# Mutational analysis of a minibinder against a Methylobacterium DUF1801 protein

The binding site on this DUF1801 domain-containing protein from Methylobacterium poses a mixed chemical problem. Its strands expose aromatic side chains among acidic residues and arginines, so a binder has to cover nonpolar surface while accommodating the charged groups beside it. All structures and outcomes described here are computed predictions, with no affinity measurements behind them.

Target sequence: MRLRDLTPAETAAVEARRSEVREALSRIDAAWKPTAEAIAAAPFMDDFEARRGGLFGLCWGHPTHGHAFVTSTPIVHHGEGWAVTESGRLYILGGARPAAEERLDKVLSGRRGRGRPIVDFDAPVPEADADEAFKP

Starting binder sequence: SIIKMIKKVAKFFKKAKGGRKFYRKARRLLRRVKRLSRSSENDSRAYRELGEIIYEYMEENPEQAEELESLFPHD

Folding the sequences together gives this model.
Amino acid sequence: MRLRDLTPAETAAVEARRSEVREALSRIDAAWKPTAEAIAAAPFMDDFEARRGGLFGLCWGHPTHGHAFVTSTPIVHHGEGWAVTESGRLYILGGARPAAEERLDKVLSGRRGRGRPIVDFDAPVPEADADEAFKP
Amino acid sequence: SIIKMIKKVAKFFKKAKGGRKFYRKARRLLRRVKRLSRSSENDSRAYRELGEIIYEYMEENPEQAEELESLFPHD
Repeated sequence: MRLRDLTPAETAAVEARRSEVREALSRIDAAWKPTAEAIAAAPFMDDFEARRGGLFGLCWGHPTHGHAFVTSTPIVHHGEGWAVTESGRLYILGGARPAAEERLDKVLSGRRGRGRPIVDFDAPVPEADADEAFKP
Repeated sequence: SIIKMIKKVAKFFKKAKGGRKFYRKARRLLRRVKRLSRSSENDSRAYRELGEIIYEYMEENPEQAEELESLFPHD
């Protein structure tokens, strides 16, 4: 089955990251540059690990796979909070899996996600209304 | 479903080099998941925990990591 939907707070954090990525990419003048539509639709990957030049992690909004663990093709372009893979797909990046930081230095020239993962499965679900709270 | 994914990963570990410890971890997770209330939150926590088991296996058994990764969706 699939990962839970992002909470409103998590969604806001991802959209803030997407806006930062949109600004960063706007300064790039290259044929490979993702379109505005691709940036708006880009999947979000969190708690990720580097594998064989690509990424392996928890992914939301993947065009084909939805909410799932996803392994990407090798990264060909990257910056803070984003990566473009050989398949041409843009990923918006949250935080790397903590134990992966050294391996990611080889793939992403340092930590390309910022800080810890955005999605925290151990934190209480933020209360938007009482009827949205999970029971233990 | 998370249950199907755990079973699939456990089957991999049962036959894999260095898999005995991880088979036990996956089976323990499976039993716990079957006892818990079904909710998107509980399923997601189990999915995250399955991820930790997978990552640890790949660190200890890098030569077999590629085969394990092939069980998951690709870009």

The 75-residue binder initially meets the target through helix 3, helix 4 and its C-terminal loop. Each round applies one or two mutations to the baseline, the best design so far, and is judged against it. Mutations always refer to the binder.

## Round 1: D43K and E59A

D43K and E59A, both in helix 3, give a predicted gain. Binder D43 has no persistent partner, whereas K43 forms a salt bridge with target D5. E59A gives up salt bridges to target R97 and R103. The pose shifts, bringing binder M5 against target A68 and F69 and taking binder S44 away from target R4 and F121. The new charge pair may help, but the effects of the two mutations cannot be separated. Both enter the baseline.

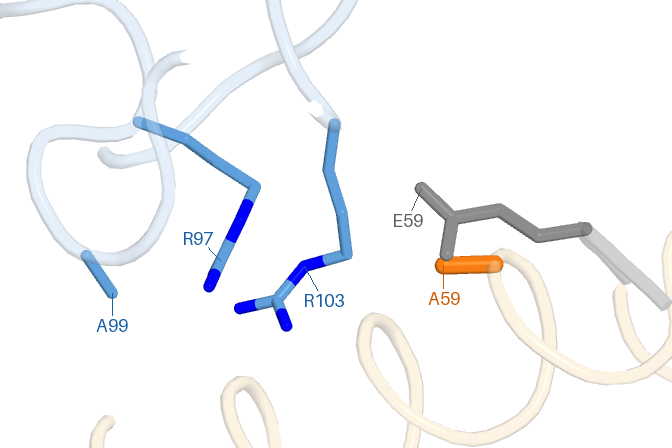
E59A with target R97, A99 and R103; close-ups show the old side chain in gray, the new one in orange and target residues in blue. Throughout, dashed lines are the polar contacts of just the one model drawn; the description keeps to bonds found in a majority of the models.

## Round 2: G51N and E69V

A large predicted loss follows G51N in helix 3 and E69V in helix 4. In the baseline, binder G51 only grazes target F69, while binder E69 lies against target F56 and forms salt bridges with target R51 and R52. Valine cannot pair with those arginines, which is a plausible cause, but the variant has no reliable placement from which to read new contacts. Neither mutation is kept.

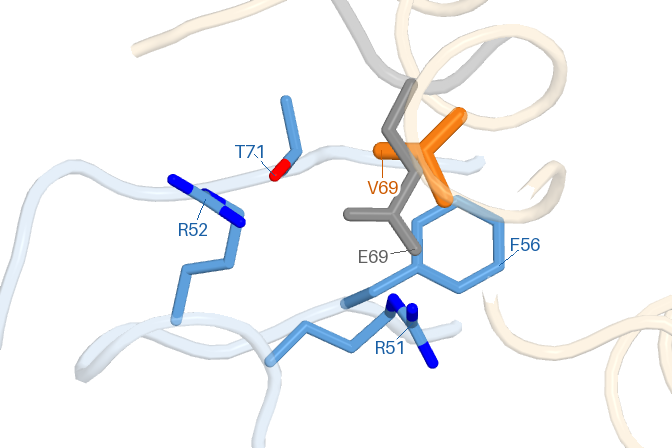
E69V with target R51, R52, F56 and T71.

## Round 3: E41G and E69S

Combining E41G in helix 3 with E69S produces a predicted loss. Glycine drops the contact with target T7 and may also loosen the helix. Serine, short and neutral, only brushes target R51 and T71, and the glutamate's salt bridges disappear. As the binder shifts, its S40 and K43 lose their packing against target D5. Either mutation could be responsible, and the baseline stands.

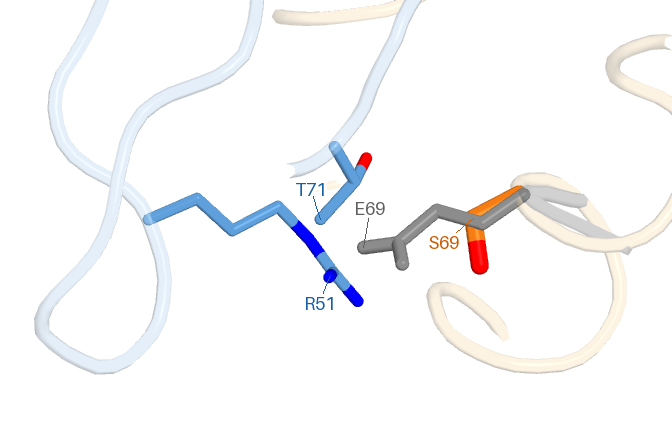
E69S with target R51 and T71, the old binder superimposed on the new pose.

## Round 4: E52W

E52W, in helix 3, results in a predicted loss. Binder E52 sits near the like-charged target D47 but also forms salt bridges with target R97 and R103. Tryptophan removes both the repulsion and the attraction, resting against R97 in a shifted pose. The charge pairing appears to be worth more than the ring's added surface, and glutamate stays.

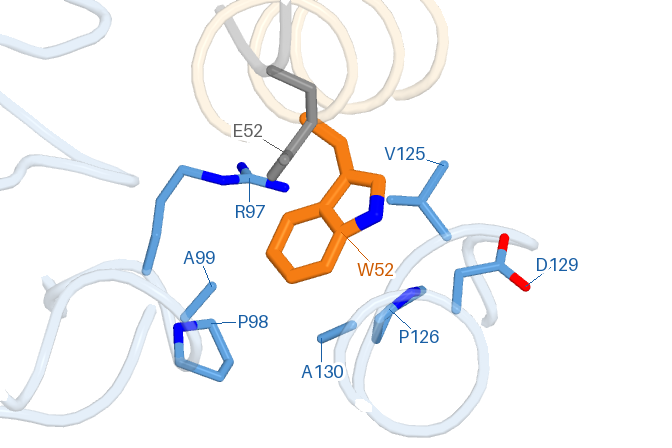
E52W with nearby target residues, including R97, P98, A99 and V125.

## Round 5: Y55N and E66Y

With Y55N in helix 3 and E66Y in helix 4, the outcome is a predicted loss. Binder Y55 lies against target E49, F56 and R97 and hydrogen-bonds to the backbone of target D47 and F56. Asparagine retains only the R97 contact, and the pose moves. Binder position 66 touches target R52 as either residue, so the missing ring at 55 is the likelier cause, although it is not isolated. Both mutations are dropped.

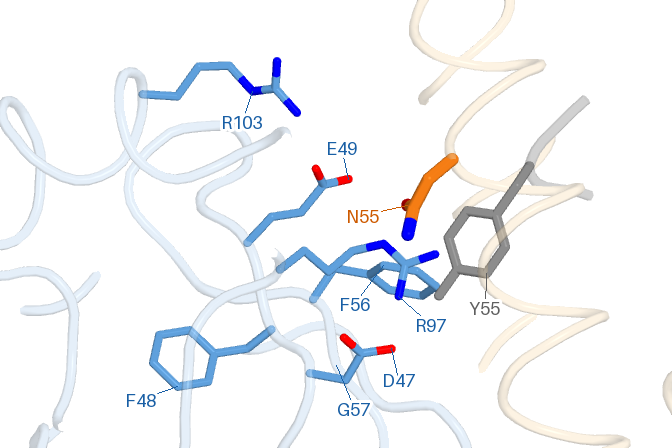
Y55N with target residues including D47, E49, F56 and R97.

## Round 6: Y55F

Y55F alone yields a predicted gain. Phenylalanine keeps the ring contacts with target E49, F56 and R97 but lacks the hydroxyl that bonds to the target backbone. The unfavorable approach of binder E52 to target D47 also disappears. A partly buried hydroxyl must shed water and satisfy a strict geometry, and here its hydrogen bonds may not repay that cost. F55 joins the baseline.

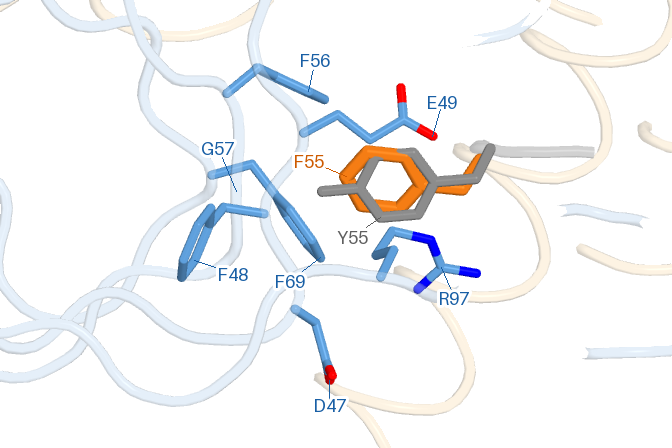
Y55F among target residues including D47, E49, F56 and R97.

## Round 7: S40P and E69L

S40P in helix 3, together with E69L, causes a large predicted loss. The bound arrangement becomes too uncertain to interpret. Baseline S40 lightly touches target D5, L6 and T7, and proline would restrict the binder backbone there. Leucine offers nonpolar bulk but cannot replace the salt bridges to target R51 and R52, which fits the earlier losses involving binder E69. The baseline is unchanged.

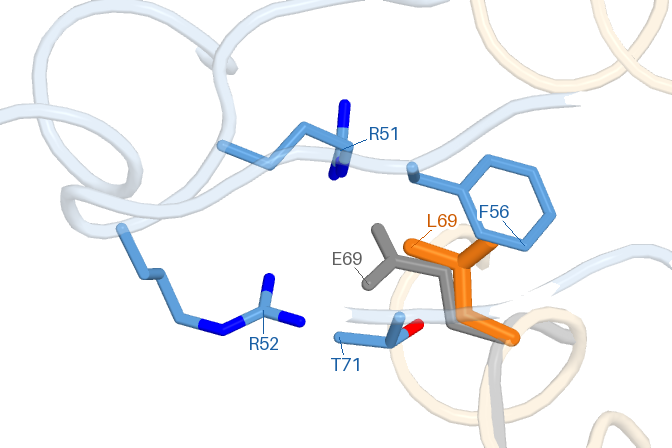
E69L with target R51, R52, F56 and T71, the variant overlaid on the earlier pose.

## Round 8: E41T and F72M

The pairing of E41T with F72M, in the C-terminal loop, brings a large predicted loss. In the baseline, binder E41 touches target T7, and binder F72 nestles against target F56 and F69. A flexible methionine may fit this aromatic cluster less well than a flat ring does. Without a dependable model of the complex, however, the cause remains open. Neither mutation is retained.

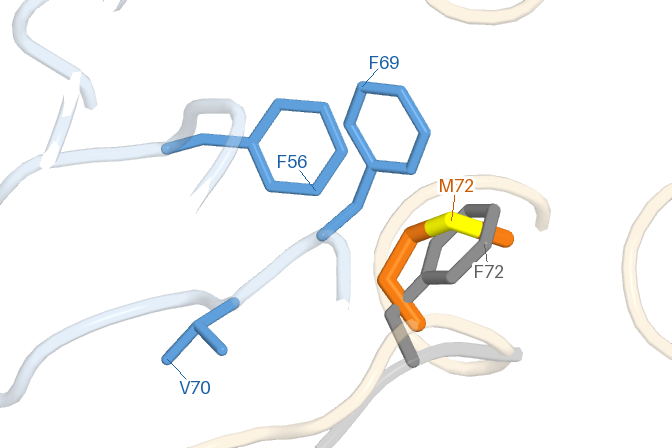
F72M with target F56, F69 and V70, the variant overlaid on the earlier pose.

## Round 9: R48H

For R48H, in helix 3, the predicted loss is large. Binder R48 forms salt bridges with an acidic cluster of target E10, D46 and D47. Histidine, shorter and mostly neutral, hydrogen-bonds to target D47, touches target F121 and bonds through its backbone to target R97. The binder shifts and loses packing against target D5, T7 and A68. Histidine's new contacts apparently cannot make up for the arginine's network, so R48 remains.

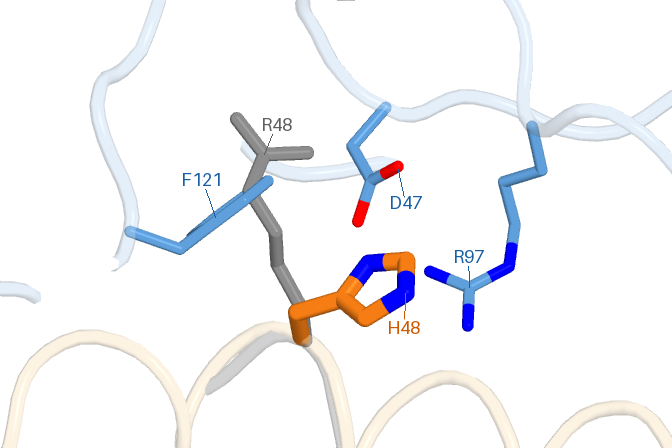
R48H with target D47, R97 and F121, the old binder superimposed on the new pose.

## Round 10: F55Y and H74F

F55Y and the loop mutation H74F lead to a large predicted loss. The first restores the hydroxyl removed in round 6, and the second replaces a polar ring beside target T71 with a nonpolar one. The variant cannot be placed with confidence. Tyrosine probably contributes, given the earlier comparison, but the share due to H74F is unknown. Both are discarded.

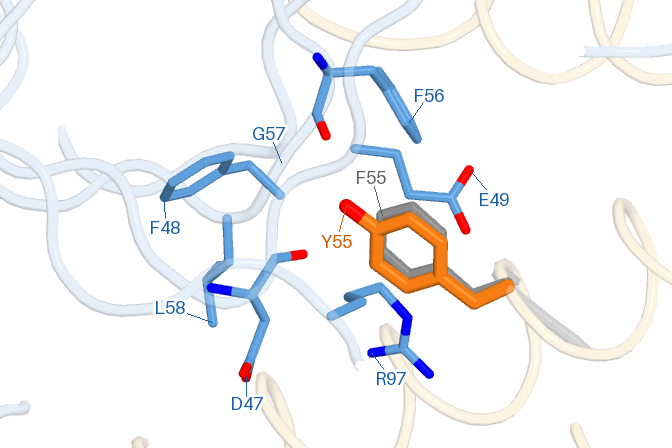
F55Y with target residues including D47, E49, F56 and R97, the variant overlaid on the earlier pose.

## Round 11: F55Q

On its own, F55Q gives a large predicted loss. Glutamine puts a flexible polar amide in place of the ring that rests against target E49, F56 and R97, and no well-defined binding mode emerges. Since nothing else is mutated, the result suggests that this ring helps seat the whole binder. F55 is kept.

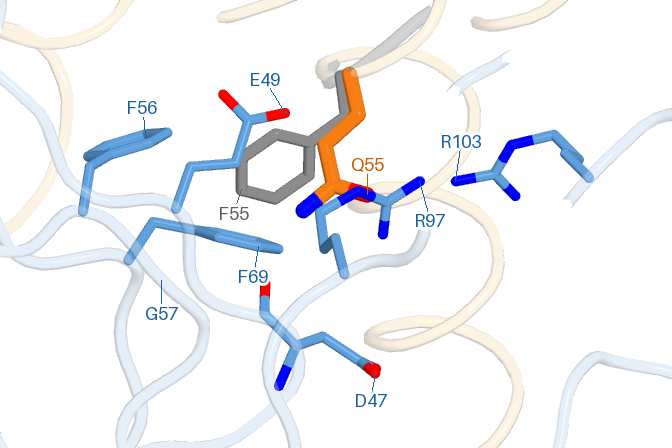
F55Q with target residues including E49, F56 and R97, the variant overlaid on the earlier pose.

## Round 12: M5R

M5R, in helix 1, incurs a large predicted loss. Binder M5 covers target A68 and F69, whereas arginine keeps only the A68 contact. Binder E41 also leaves target T7, and binder E52 again approaches target D47. New contacts from binder S44 to the target D5 backbone and from binder D75 to target R89 do not compensate. The patch around target F69 seems to prefer an uncharged, nonpolar partner, and methionine stays.

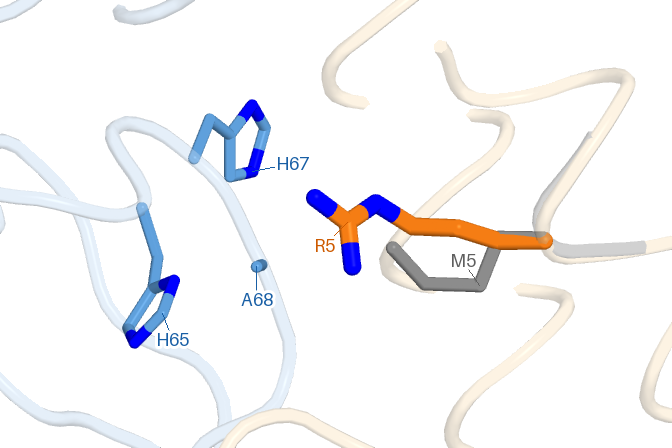
M5R with target H65, H67 and A68, the old binder superimposed on the new pose.

## Round 13: S37E and G51N

A predicted gain accompanies S37E, in the loop before helix 3, and G51N. Binder N51 hydrogen-bonds to the backbone of target D47 and rests against target F69, which glycine hardly reaches. Binder F55 also picks up target G57. Position 37 has no lasting target contact as either residue, so the contacts point toward N51 without proving its role. This also casts suspicion on E69V for the loss in round 2. S37E and G51N are carried forward.

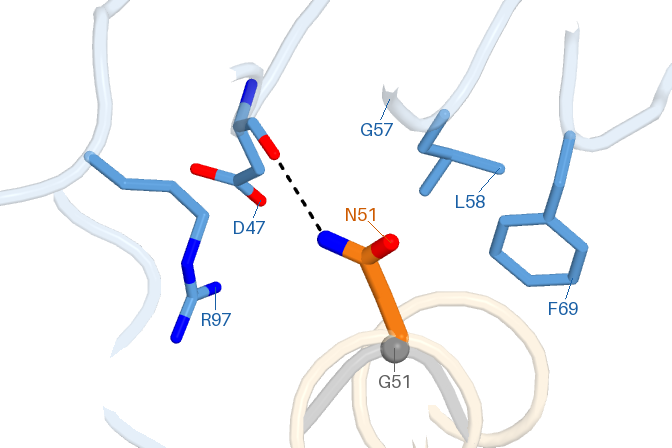
G51N with target D47, G57, L58, F69 and R97, the old binder superimposed on the new pose.

## Round 14: F55A and E69S

Together, F55A and E69S produce a large predicted loss. Alanine removes the ring that meets target E49, F56, G57 and R97, and serine removes the charge that pairs with target R51 and R52. The variant has no trustworthy pose, but the result agrees with earlier losses involving each position. The baseline holds.

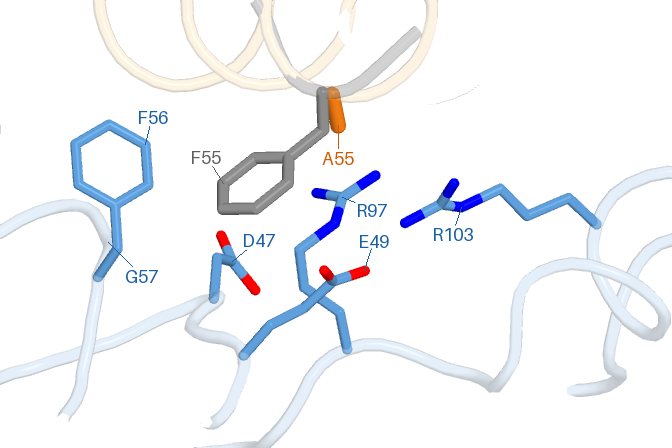
F55A with target residues including E49, F56, G57 and R97, the variant overlaid on the earlier pose.

## Round 15: R48Y

R48Y leaves predicted binding essentially unchanged. The salt bridges to the acidic cluster vanish, but tyrosine hydrogen-bonds to target D46 and W60 and lies against target D46, D47, L58, W60 and P117. Positive charge is therefore not indispensable here. Unlike histidine, tyrosine seems to recover enough through packing and hydrogen bonding to balance the exchange. With no clear gain, the baseline keeps R48.

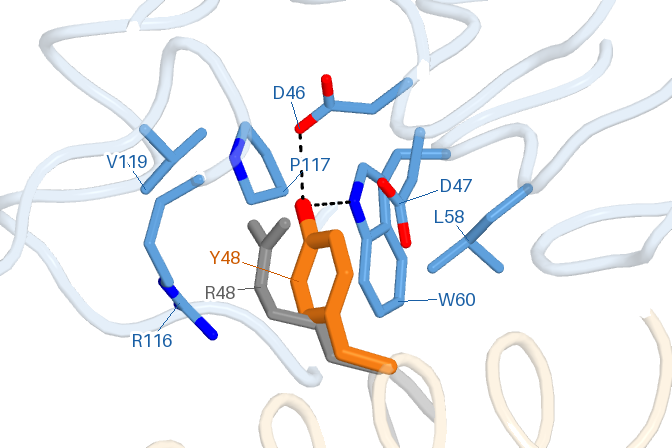
R48Y with target residues including D46, D47, L58, W60 and P117.

## Round 16: F22V and E41Y

The prediction is about level for F22V in helix 2 combined with E41Y. Binder position 22 does not engage the target before or after. Binder Y41 loses the contact with target T7, and binder K43 loses its salt bridge to target D5, while binder S44 gains a backbone hydrogen bond to D5. This part of the interface appears able to trade one contact for another. Neither mutation is adopted.

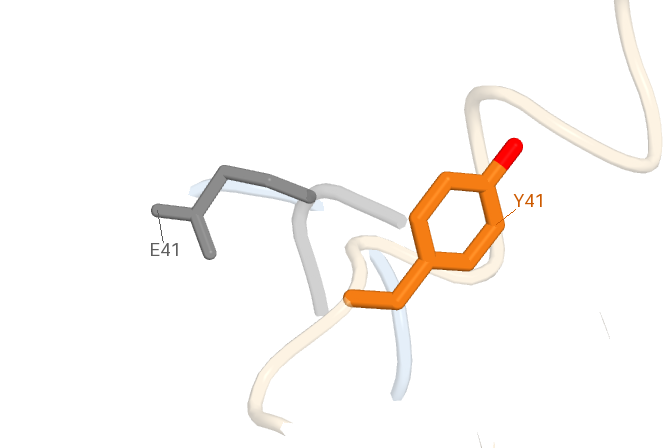
E41Y, the old binder superimposed on the new pose, with no target residue close enough to draw.

## Round 17: K4R and F22V

K4R in helix 1 and F22V make no appreciable predicted difference. Neither position holds a stable contact with the target in either form. K4R preserves the positive charge and F22V keeps a nonpolar side chain, so a neutral result is chemically reasonable. The baseline stays as it is.

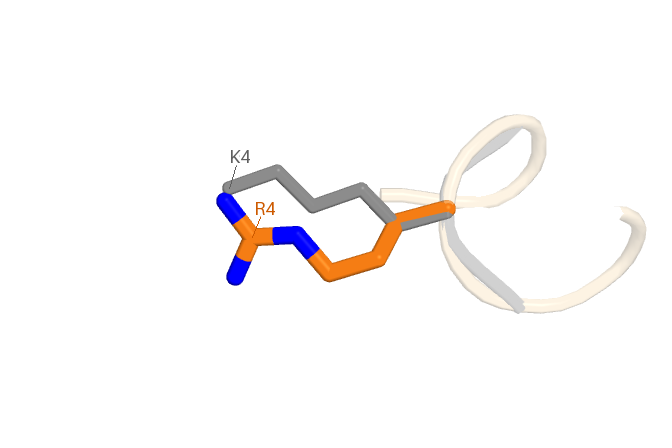
K4R, the old binder superimposed on the new pose, with no target residue near enough to show.

## Round 18: S40E and Y47L

S40E and Y47L, both in helix 3, result in a large predicted loss. Binder S40 hydrogen-bonds to the backbone of target L6 and touches target T7. Glutamate bonds instead to the backbone of target D5, placing its negative charge near that aspartate. Leucine preserves the tyrosine's contacts with target L58 and W60 but loses target H67. Repulsion and reduced aromatic coverage may both contribute, and both mutations are rejected.

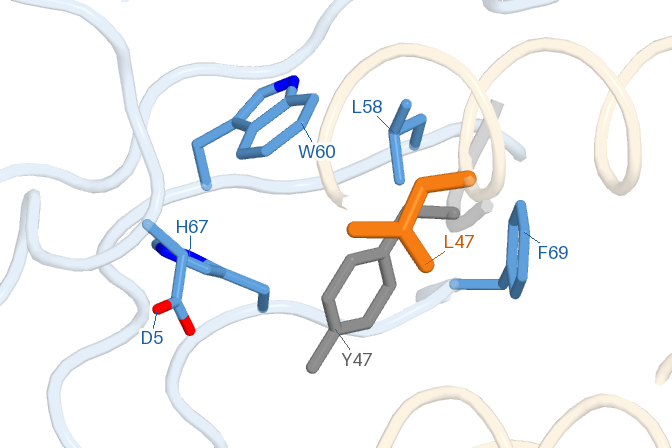
Y47L with target D5, L58, W60, H67 and F69.

## Round 19: F55Y

F55Y by itself carries a large predicted loss. Tyrosine regains its hydrogen bonds to the backbone of target D47 and F56 but lacks the contact with target G57. Binder N51 loses its bond to the D47 backbone and bonds to that residue's side chain instead, while binder R48 loses its salt bridge to D47. The hydroxyl, already unfavorable before N51 is present, may now also compete with it for the target backbone. F55 remains.

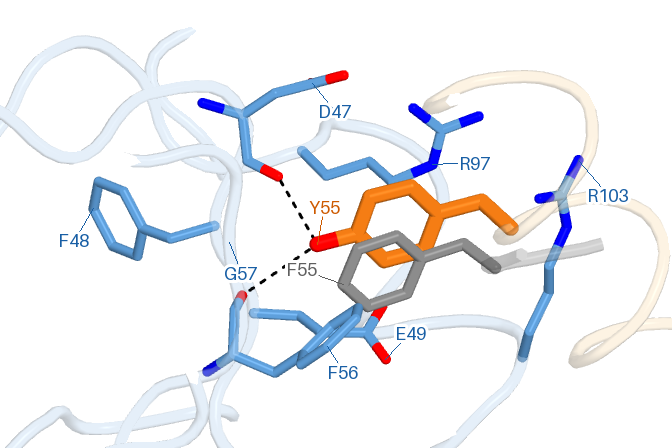
F55Y with target residues including D47, E49, F56, G57 and R97.

## The resulting design

The best design is the round 13 baseline, carrying S37E, D43K, G51N, Y55F and E59A. It shows a large predicted gain over the start, and its interface is modelled with confidence.

Final binder sequence: SIIKMIKKVAKFFKKAKGGRKFYRKARRLLRRVKRLERSSENKSRAYRELNEIIFEYMAENPEQAEELESLFPHD

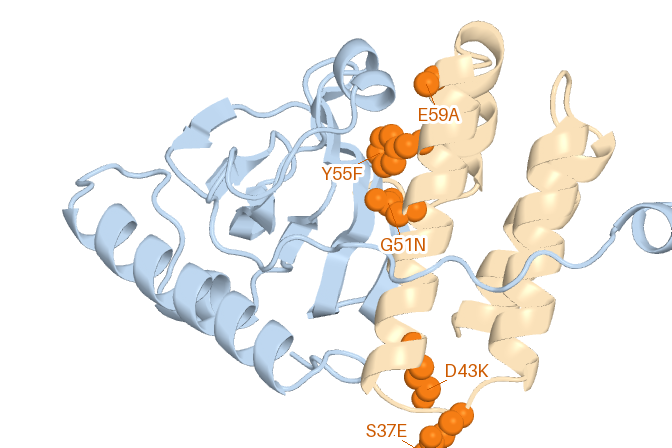
The final complex, with the target in pale blue, the binder in pale orange and side chains that differ from the start as orange spheres.

## What the target wants from a binder

The predictions favor nonpolar cover over target F56 and F69, supplied by binder M5, L50, I54, F55, M58 and F72. The evidence is strongest for phenylalanine at 55 and for methionine over arginine at 5. Binder Y47 extends the cover to target L58, W60 and H67, and N51 adds a small amide that reaches the target backbone.

Around this core, the models favor complementary charges: binder K43 with target D5, binder R48 with target E10, D46 and D47, binder E52 with target R97, and binder E69 with target R51 and R52. Support for K43 and E69 comes only from paired mutations, and tyrosine serves about as well as arginine at 48. Binder P73 and D75, never mutated here, hold the tail against target T71 through backbone hydrogen bonds.

The predictions argue against a hydroxyl or amide at binder position 55, histidine at 48, tryptophan at 52 and arginine at 5. Less directly, they disfavor neutralizing 69, replacing the rings at 47 and 72, and placing an acid next to target D5. An added hydrogen bond is favored only where it leaves the neighboring packing and charge pairs intact.